# Minibinder variants against a Clp protease subunit

The target was the ATP-dependent Clp protease proteolytic subunit from Mesangiospermae.

Target sequence: MPIGVPKVPFRSPGEEDAVWVDVYNRLYRERLLFLGQEVDSEISNQLVGLMVYLSIEDDTEDLYLFINSPGGWVIPGIAIYDTMQFVPPDVHTICMGLAASMGSFILVGGEITKRLAFPHAWRQ

Starting binder, the initial baseline: SPSDEEEEAIKAAYKDIMKRILKHLGRRHGYSKKKLEKAYEAFVEALEENPGEMFEILVAMIYNLL

Predicted structure:
């Protein structure tokens, strides 16, 4: 199941949305997932679905969730957080620039030794 | 805009992220240590040349490694 096109505050100049969709679709197969937008029901359902799907394929290989998000809706955010707790693989959460509100909540849901603390260089 | 100190901290964090990803992919694909080191060095060089595009560089270089 492909992940939707994320909204990211910094994107490569001149790249089209179709190119980024193909890239993200390739990366989830390597267990690399991206939350690069405001948290809403659509991205939450996609991430939850991907985490569950990947965990069924292999329940021992780690998952990586890269976060660049201003936050968003509470119930969808909790769904992502709960799924990370539910699935057997360890989930690394990595802040790529911004993790505010629900984004920071999801960040702390990852394994404690596998998070990165960034200086707050991008603001919203 | 970030200060020079903040930019260096962000670059250091991206380097650490890339190390983690390369370790992960190296295990999955059986990449040689030399291949992983070459990819890391290329990533570091690209970050120094394009500090405004760190995320895009990370994603593109991971994708191209695959």
């Amino acid at each position: 199941m492909p992940i939707g096109v994320p909204k990211v505050p910094f994107r490569s100049p001149g790249e089209e949305d179709a190119v980024w969709v193909d890239v993200y679709n390739r990366l989830y197969r390597e267990r690399l997932l991206f939350l690069g937008q405001e948290v809403d029901s659509e991205i939450s359902n996609q991430l939850v679905g991907l985490m569950v799907y990947l965990s069924i394929e292999d329940d021992t290989e780690d998952l990586y969730l890269f976060i660049n998000s201003p936050g968003g809706w509470v119930i969808p955010g909790i769904a992502i957080y709960d799924t990370m707790q539910f699935v057997p693989p360890d989930v690394h959460t990595i802040c790529m620039g911004l993790a505010a509100s629900m984004g920071s909540f999801i960040l702390v849901g990852g394994e404690i030794t596998k998070r990165l603390a960034f200086p707050h260089a991008w603001r919203q | 805009s970030p200060s020079d100190e903040e930019e260096e901290a962000i670059k250091a964090a991206y380097k650490d992220i890339m190390k983690r990803i390369l370790k992960h992919l190296g295990r999955r694909h059986g990449y040689s240590k030399k291949k992983l080191e070459k990819a890391y060095e290329a990533f570091v060089e690209a970050l120094e040349e394009n500090p405004g595009e760190m995320f895009e560089i990370l994603v593109a270089m991971i994708y191209n490694l695959l």

Every structure and binding outcome here was computed, not measured.

## E56M+Y63W

In binder helix 3, E56 rested against target W20, and Y63 against target V23 and R26. The E56M+Y63W complex was predicted to hold together far less tightly than the baseline. The variant could not be placed reliably, so neither substitution could be singled out.

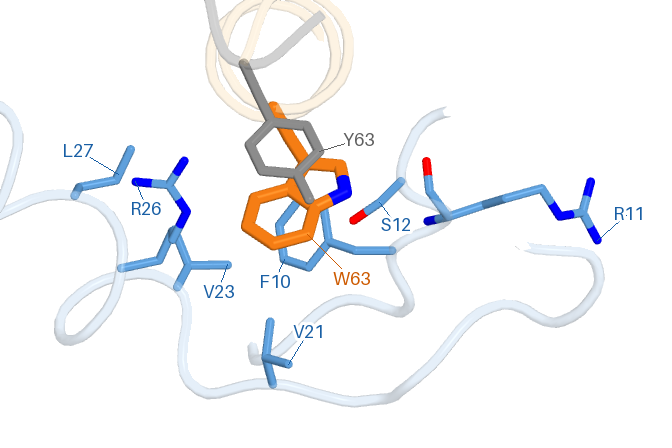
Y63W near target V23 and R26, with the old side chain gray, the new one orange and target residues blue. The close-ups each come from a single predicted structure, whose polar contacts are dashed; the discussion ignores those that don't recur across predictions.

## I21M+L66Q

Binder I21 in helix 1 touched target F66, while the terminal L66 lay against target R26 and E30. Predicted engagement by this variant waned sharply. No dependable pose emerged; disturbed nonpolar packing at either position may have contributed.

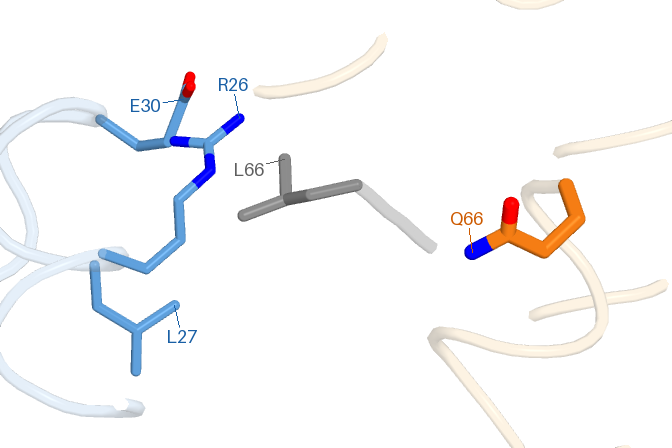
L66Q, overlaid on the baseline pose, near target R26, L27 and E30.

## E53W+I62L

Binder loop residue E53 had no stable partner, and I62 in helix 3 grazed target L27 and L32. With both substitutions made, the binder was expected to bind worse. The pose shifted, W53 found no lasting contact, and L62 brushed only target L27. These small differences left the cause unclear.

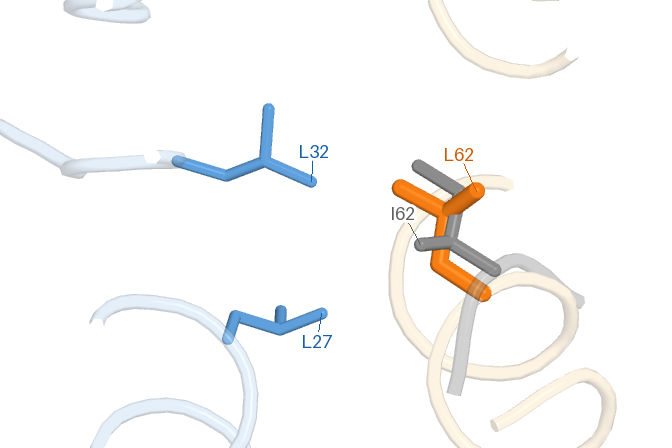
I62L beside target L27 and L32.

## R28K

Binder R28 in helix 1 hydrogen-bonded to the target's R29 backbone, formed a salt bridge with E30, and leaned on E30 and the like-charged R31. The computed effect of R28K on binding was negative. In a shifted pose, lysine kept both polar interactions but lost the packing, suggesting that arginine's broad guanidinium group supplied more than charge.

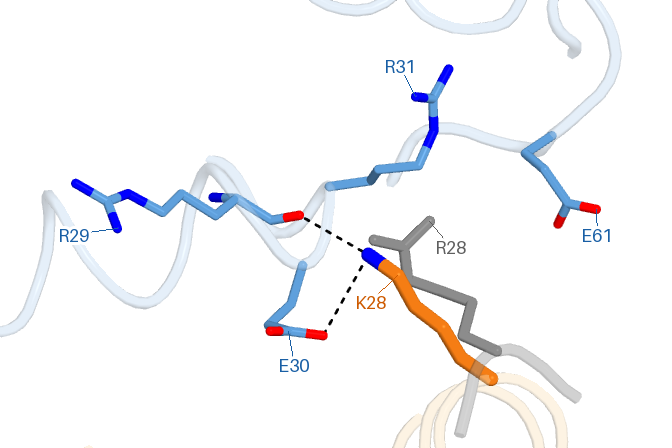
R28K near target R29, E30 and R31.

## H24D

Binder H24 in helix 1 hydrogen-bonded to the target's E30 backbone and touched its Y64. Once given H24D, the binder was predicted to bind about as before, and the baseline stayed. D24 hydrogen-bonded to target Y64 but approached the acidic E61 and D62. The pose moved, and binder Y14 lost target M96. Gains and losses possibly cancelled.

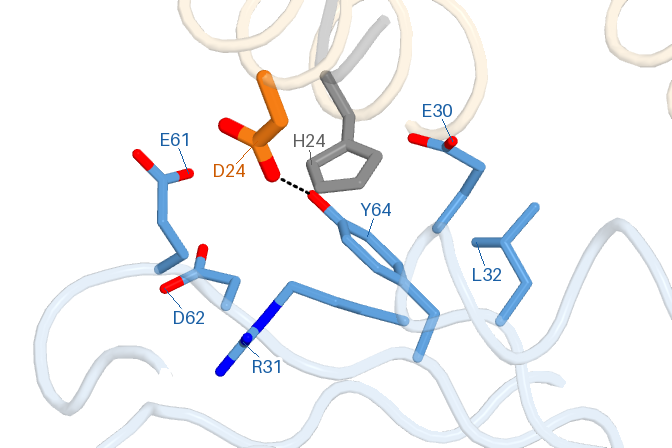
H24D among target E30, E61, D62 and Y64.

## H24R

Arginine replaced the same histidine, beside target E30 and Y64. Modelling H24R suggested poorer binding. R24 hydrogen-bonded to the target's E30 and D62 backbones but sat near its positive R31. Repulsion, or the shifted pose that separated binder A13 and I17 from target F118, may have outweighed the added bond.

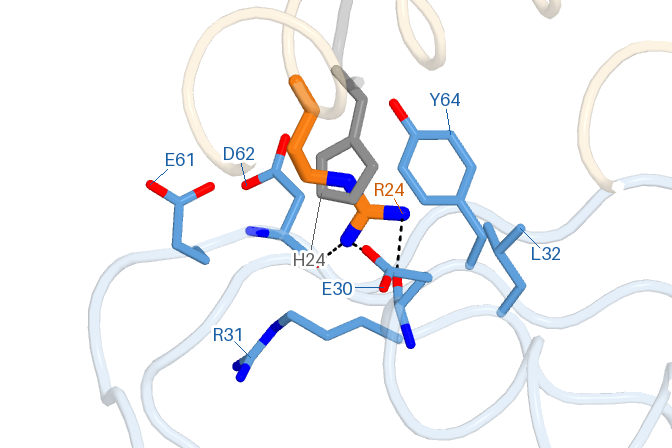
H24R among target E30, R31, D62 and Y64.

## D16S

Binder D16 in helix 1 only skimmed target L116. The D16S complex was predicted to be about as tight as the baseline, which was retained. Serine made no persistent contact, consistent with a peripheral position.

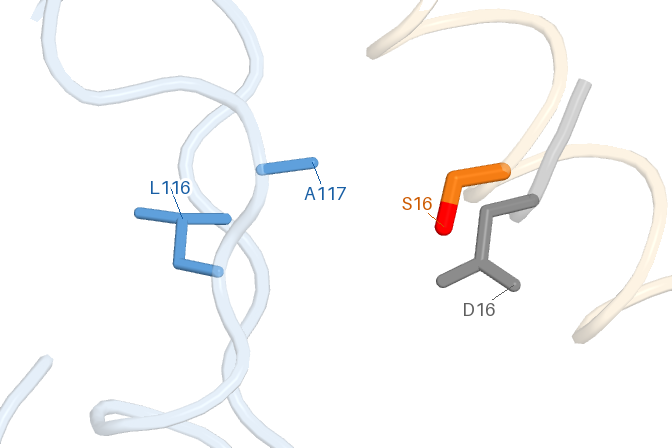
D16S near target L116 and A117.

## R28Q+Y63M

Binder R28 held target R29, E30 and R31, while Y63 covered target V23 and R26. Modelled engagement by the variant weakened. M63 kept tyrosine's partners and added target L27, but Q28 made only glancing contacts. Loss of the salt bridge and backbone bond was a plausible cause, though the substitutions were not separated.

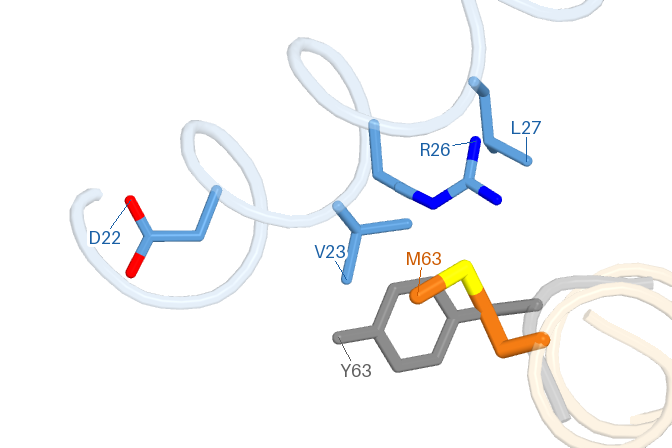
Y63M beside target V23, R26 and L27.

## V59E

Binder V59 in helix 3 nestled against target W20 and F34. With V59E made, the binder was expected to bind far worse. No reliable pose was found, probably because burying a carboxylate among nonpolar side chains is costly.

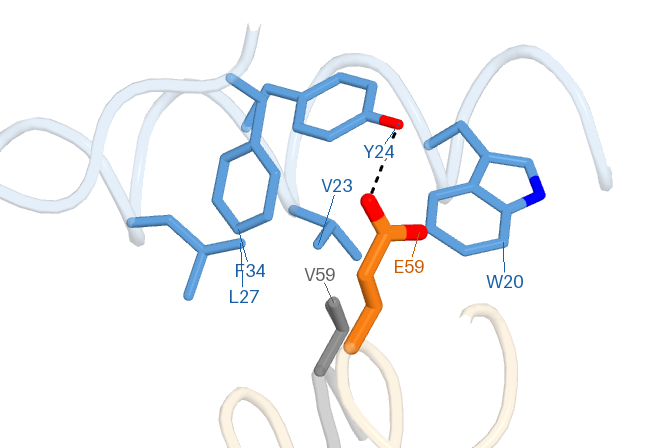
V59E among target W20, V23, Y24, L27 and F34.

## I17A

Binder I17 in helix 1 contacted target I94, M96, L116 and F118. The predicted effect of I17A on binding was positive, and it became the baseline. A17 sat against target F66 and M96, and binder I21 gained target L32, although some contacts elsewhere disappeared. The smaller side chain may have let the helix seat better.

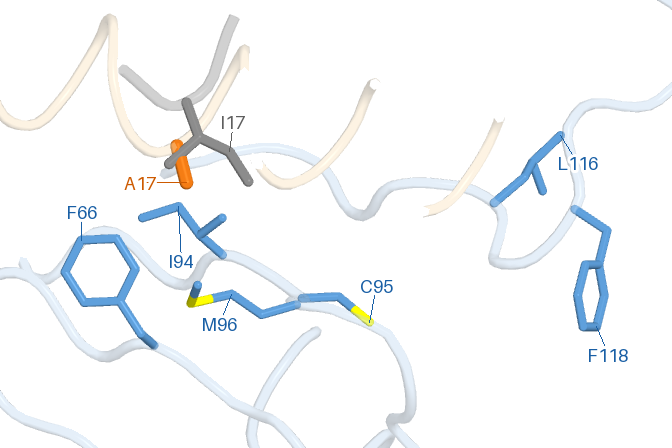
I17A among target F66, I94, M96, L116 and F118.

## A13E+R20I

In binder helix 1, A13 just reached target C95, and R20 pressed against the like-charged target R115. Once it carried A13E+R20I, the binder was predicted to bind more tightly, and both joined I17A in the baseline. In a shifted pose, E13 lay against target C95 and hydrogen-bonded to the G97 backbone, while I20 met target Y64. The new bond, new packing or relief of repulsion could each have helped.

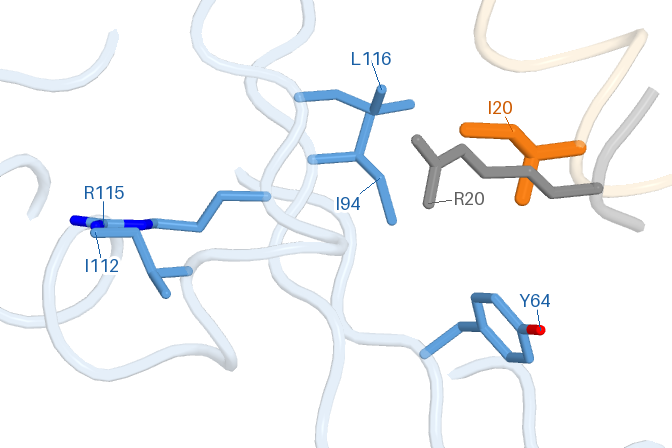
R20I near target Y64, I94 and R115.

## P2L

Binder P2, at the start of helix 1, had no consistent target contact. Scoring P2L suggested essentially unchanged predicted binding, so it was not kept. The pose shifted and leucine reached target I3, but this contact between chain ends apparently added little.

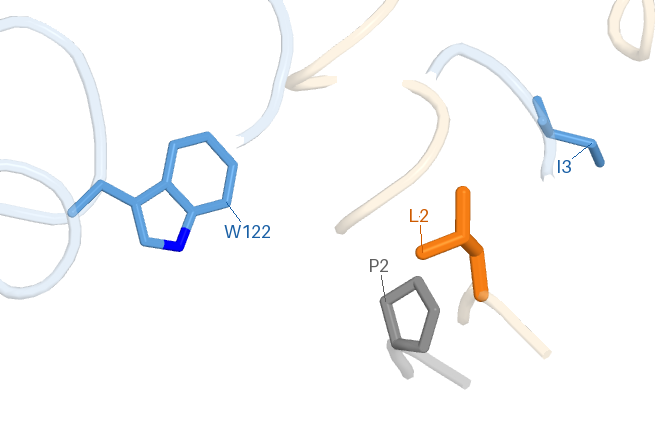
P2L near target I3 and W122.

## R28H+H29R

In binder helix 1, R28 and H29 both gripped target E30, by a salt bridge and a hydrogen bond respectively. The variant complex was predicted to be far looser than the baseline. H28 hydrogen-bonded to target E61 instead, while binder R29 took over the salt bridge but approached the positive target R26. Relocating the arginine apparently could not reproduce the original pair's geometry.

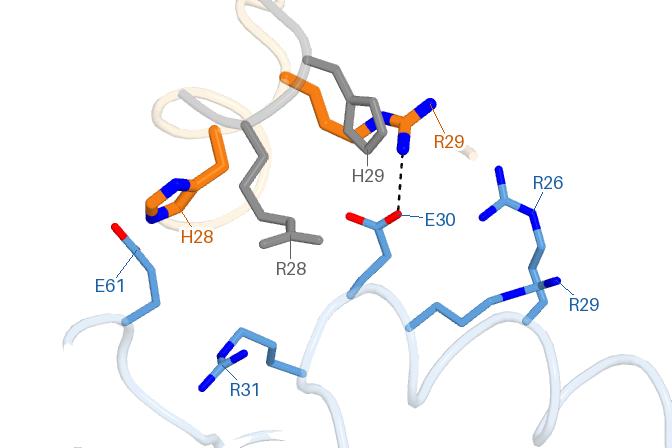
R28H+H29R near target R26, E30 and E61.

## L58Y

Binder L58 in helix 3 rested on target M96. Computed engagement by the L58Y variant waned. Tyrosine kept that contact and added target F66, but binder E13 lost its bond to the target's G97 backbone. The bulkier ring may have disturbed the seating of helix 1.

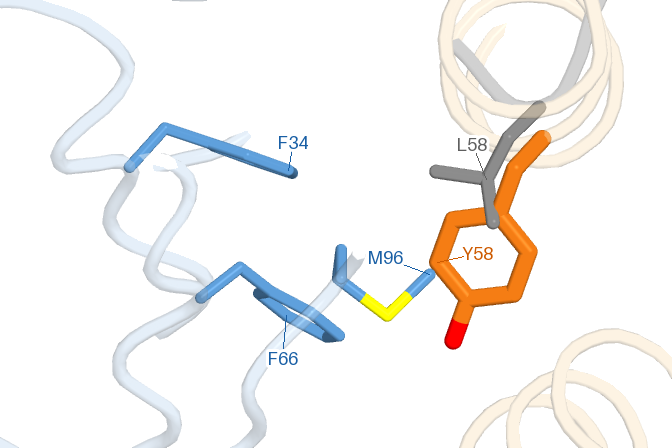
L58Y beside target F34, F66 and M96.

## E56R

In this baseline, binder E56 in helix 3 only brushed target F10. With E56R made, the binder was expected to bind about equally well, and the baseline stood. Arginine grazed target M1 and P2, suggesting that charge mattered little here.

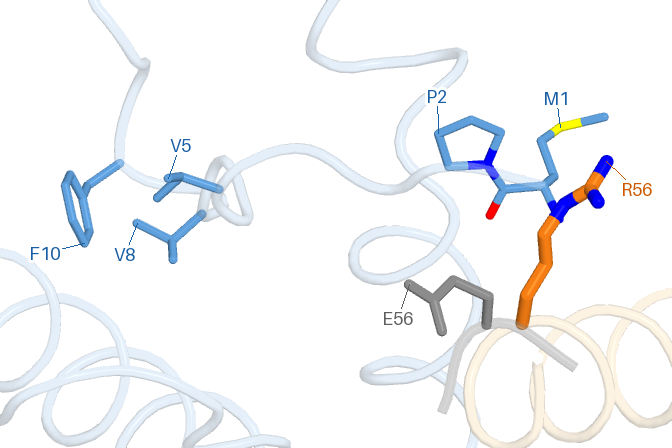
E56R near target M1, P2 and F10.

## F55E

Binder F55 in helix 3 lay against target W20, F34 and M96. The modelled effect of F55E on binding was positive, and it entered the baseline. E55 traded that packing for a hydrogen bond to target Y24. The pose shifted, bringing binder E56 and V59 against target W20, and binder K19 against target F118. The polar bond and reseating plausibly outweighed the lost ring.

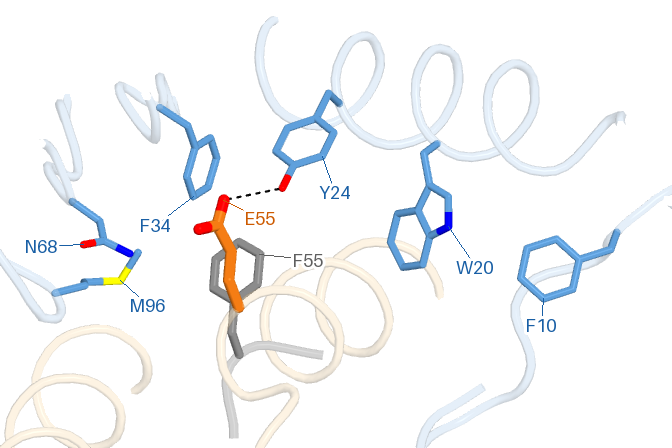
F55E among target W20, Y24, F34 and M96.

## A13E+I17A+R20I+F55E

The best design carried these four substitutions and was predicted to bind far better than the starting binder.

Final sequence: SPSDEEEEAIKAEYKDAMKIILKHLGRRHGYSKKKLEKAYEAFVEALEENPGEMEEILVAMIYNLL

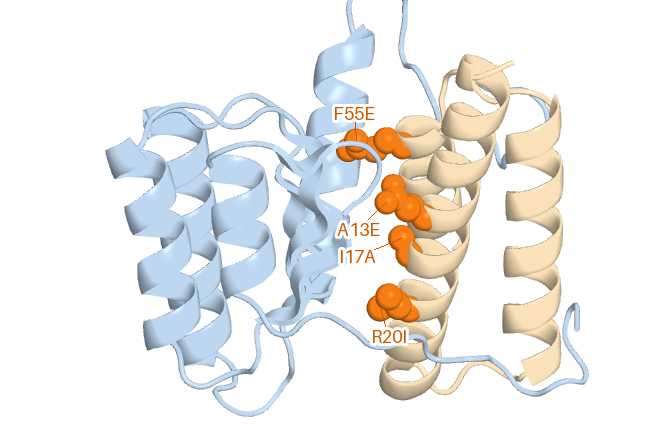
The final complex, with the target pale blue, the binder pale orange and the substituted side chains as orange spheres.

## What the predictions favored

Binder helices 1 and 3 carried most of the interface. Along helix 1, the predictions favored a small residue at position 17 against target F66 and M96, with I21 nearby on target L32 and F66. They also favored, as a pair, glutamate at 13 to bond with the target's G97 backbone and isoleucine at 20 against target Y64. Binder R28 and H29 were best left together on target E30, and even lysine fell short at 28. Position 24 accepted histidine or aspartate but fared worse with arginine.

Along helix 3, the predictions favored modest nonpolar side chains: L58 on target M96, and V59 among target W20, V23, Y24, L27 and F34. Glutamate suited position 55, where it reached target Y24, but was strongly disfavored at 59. Binder I21, I62, Y63 and L66 seemed worth retaining, although they were changed only in pairs. The substitutions at binder positions 2, 16 and 56 made little difference when tried alone.

Overall, the predictions argued against burying charge at 59, placing a bulky ring at 58 and rearranging the residues that held target E30. Extra contacts alone did not ensure better predicted binding.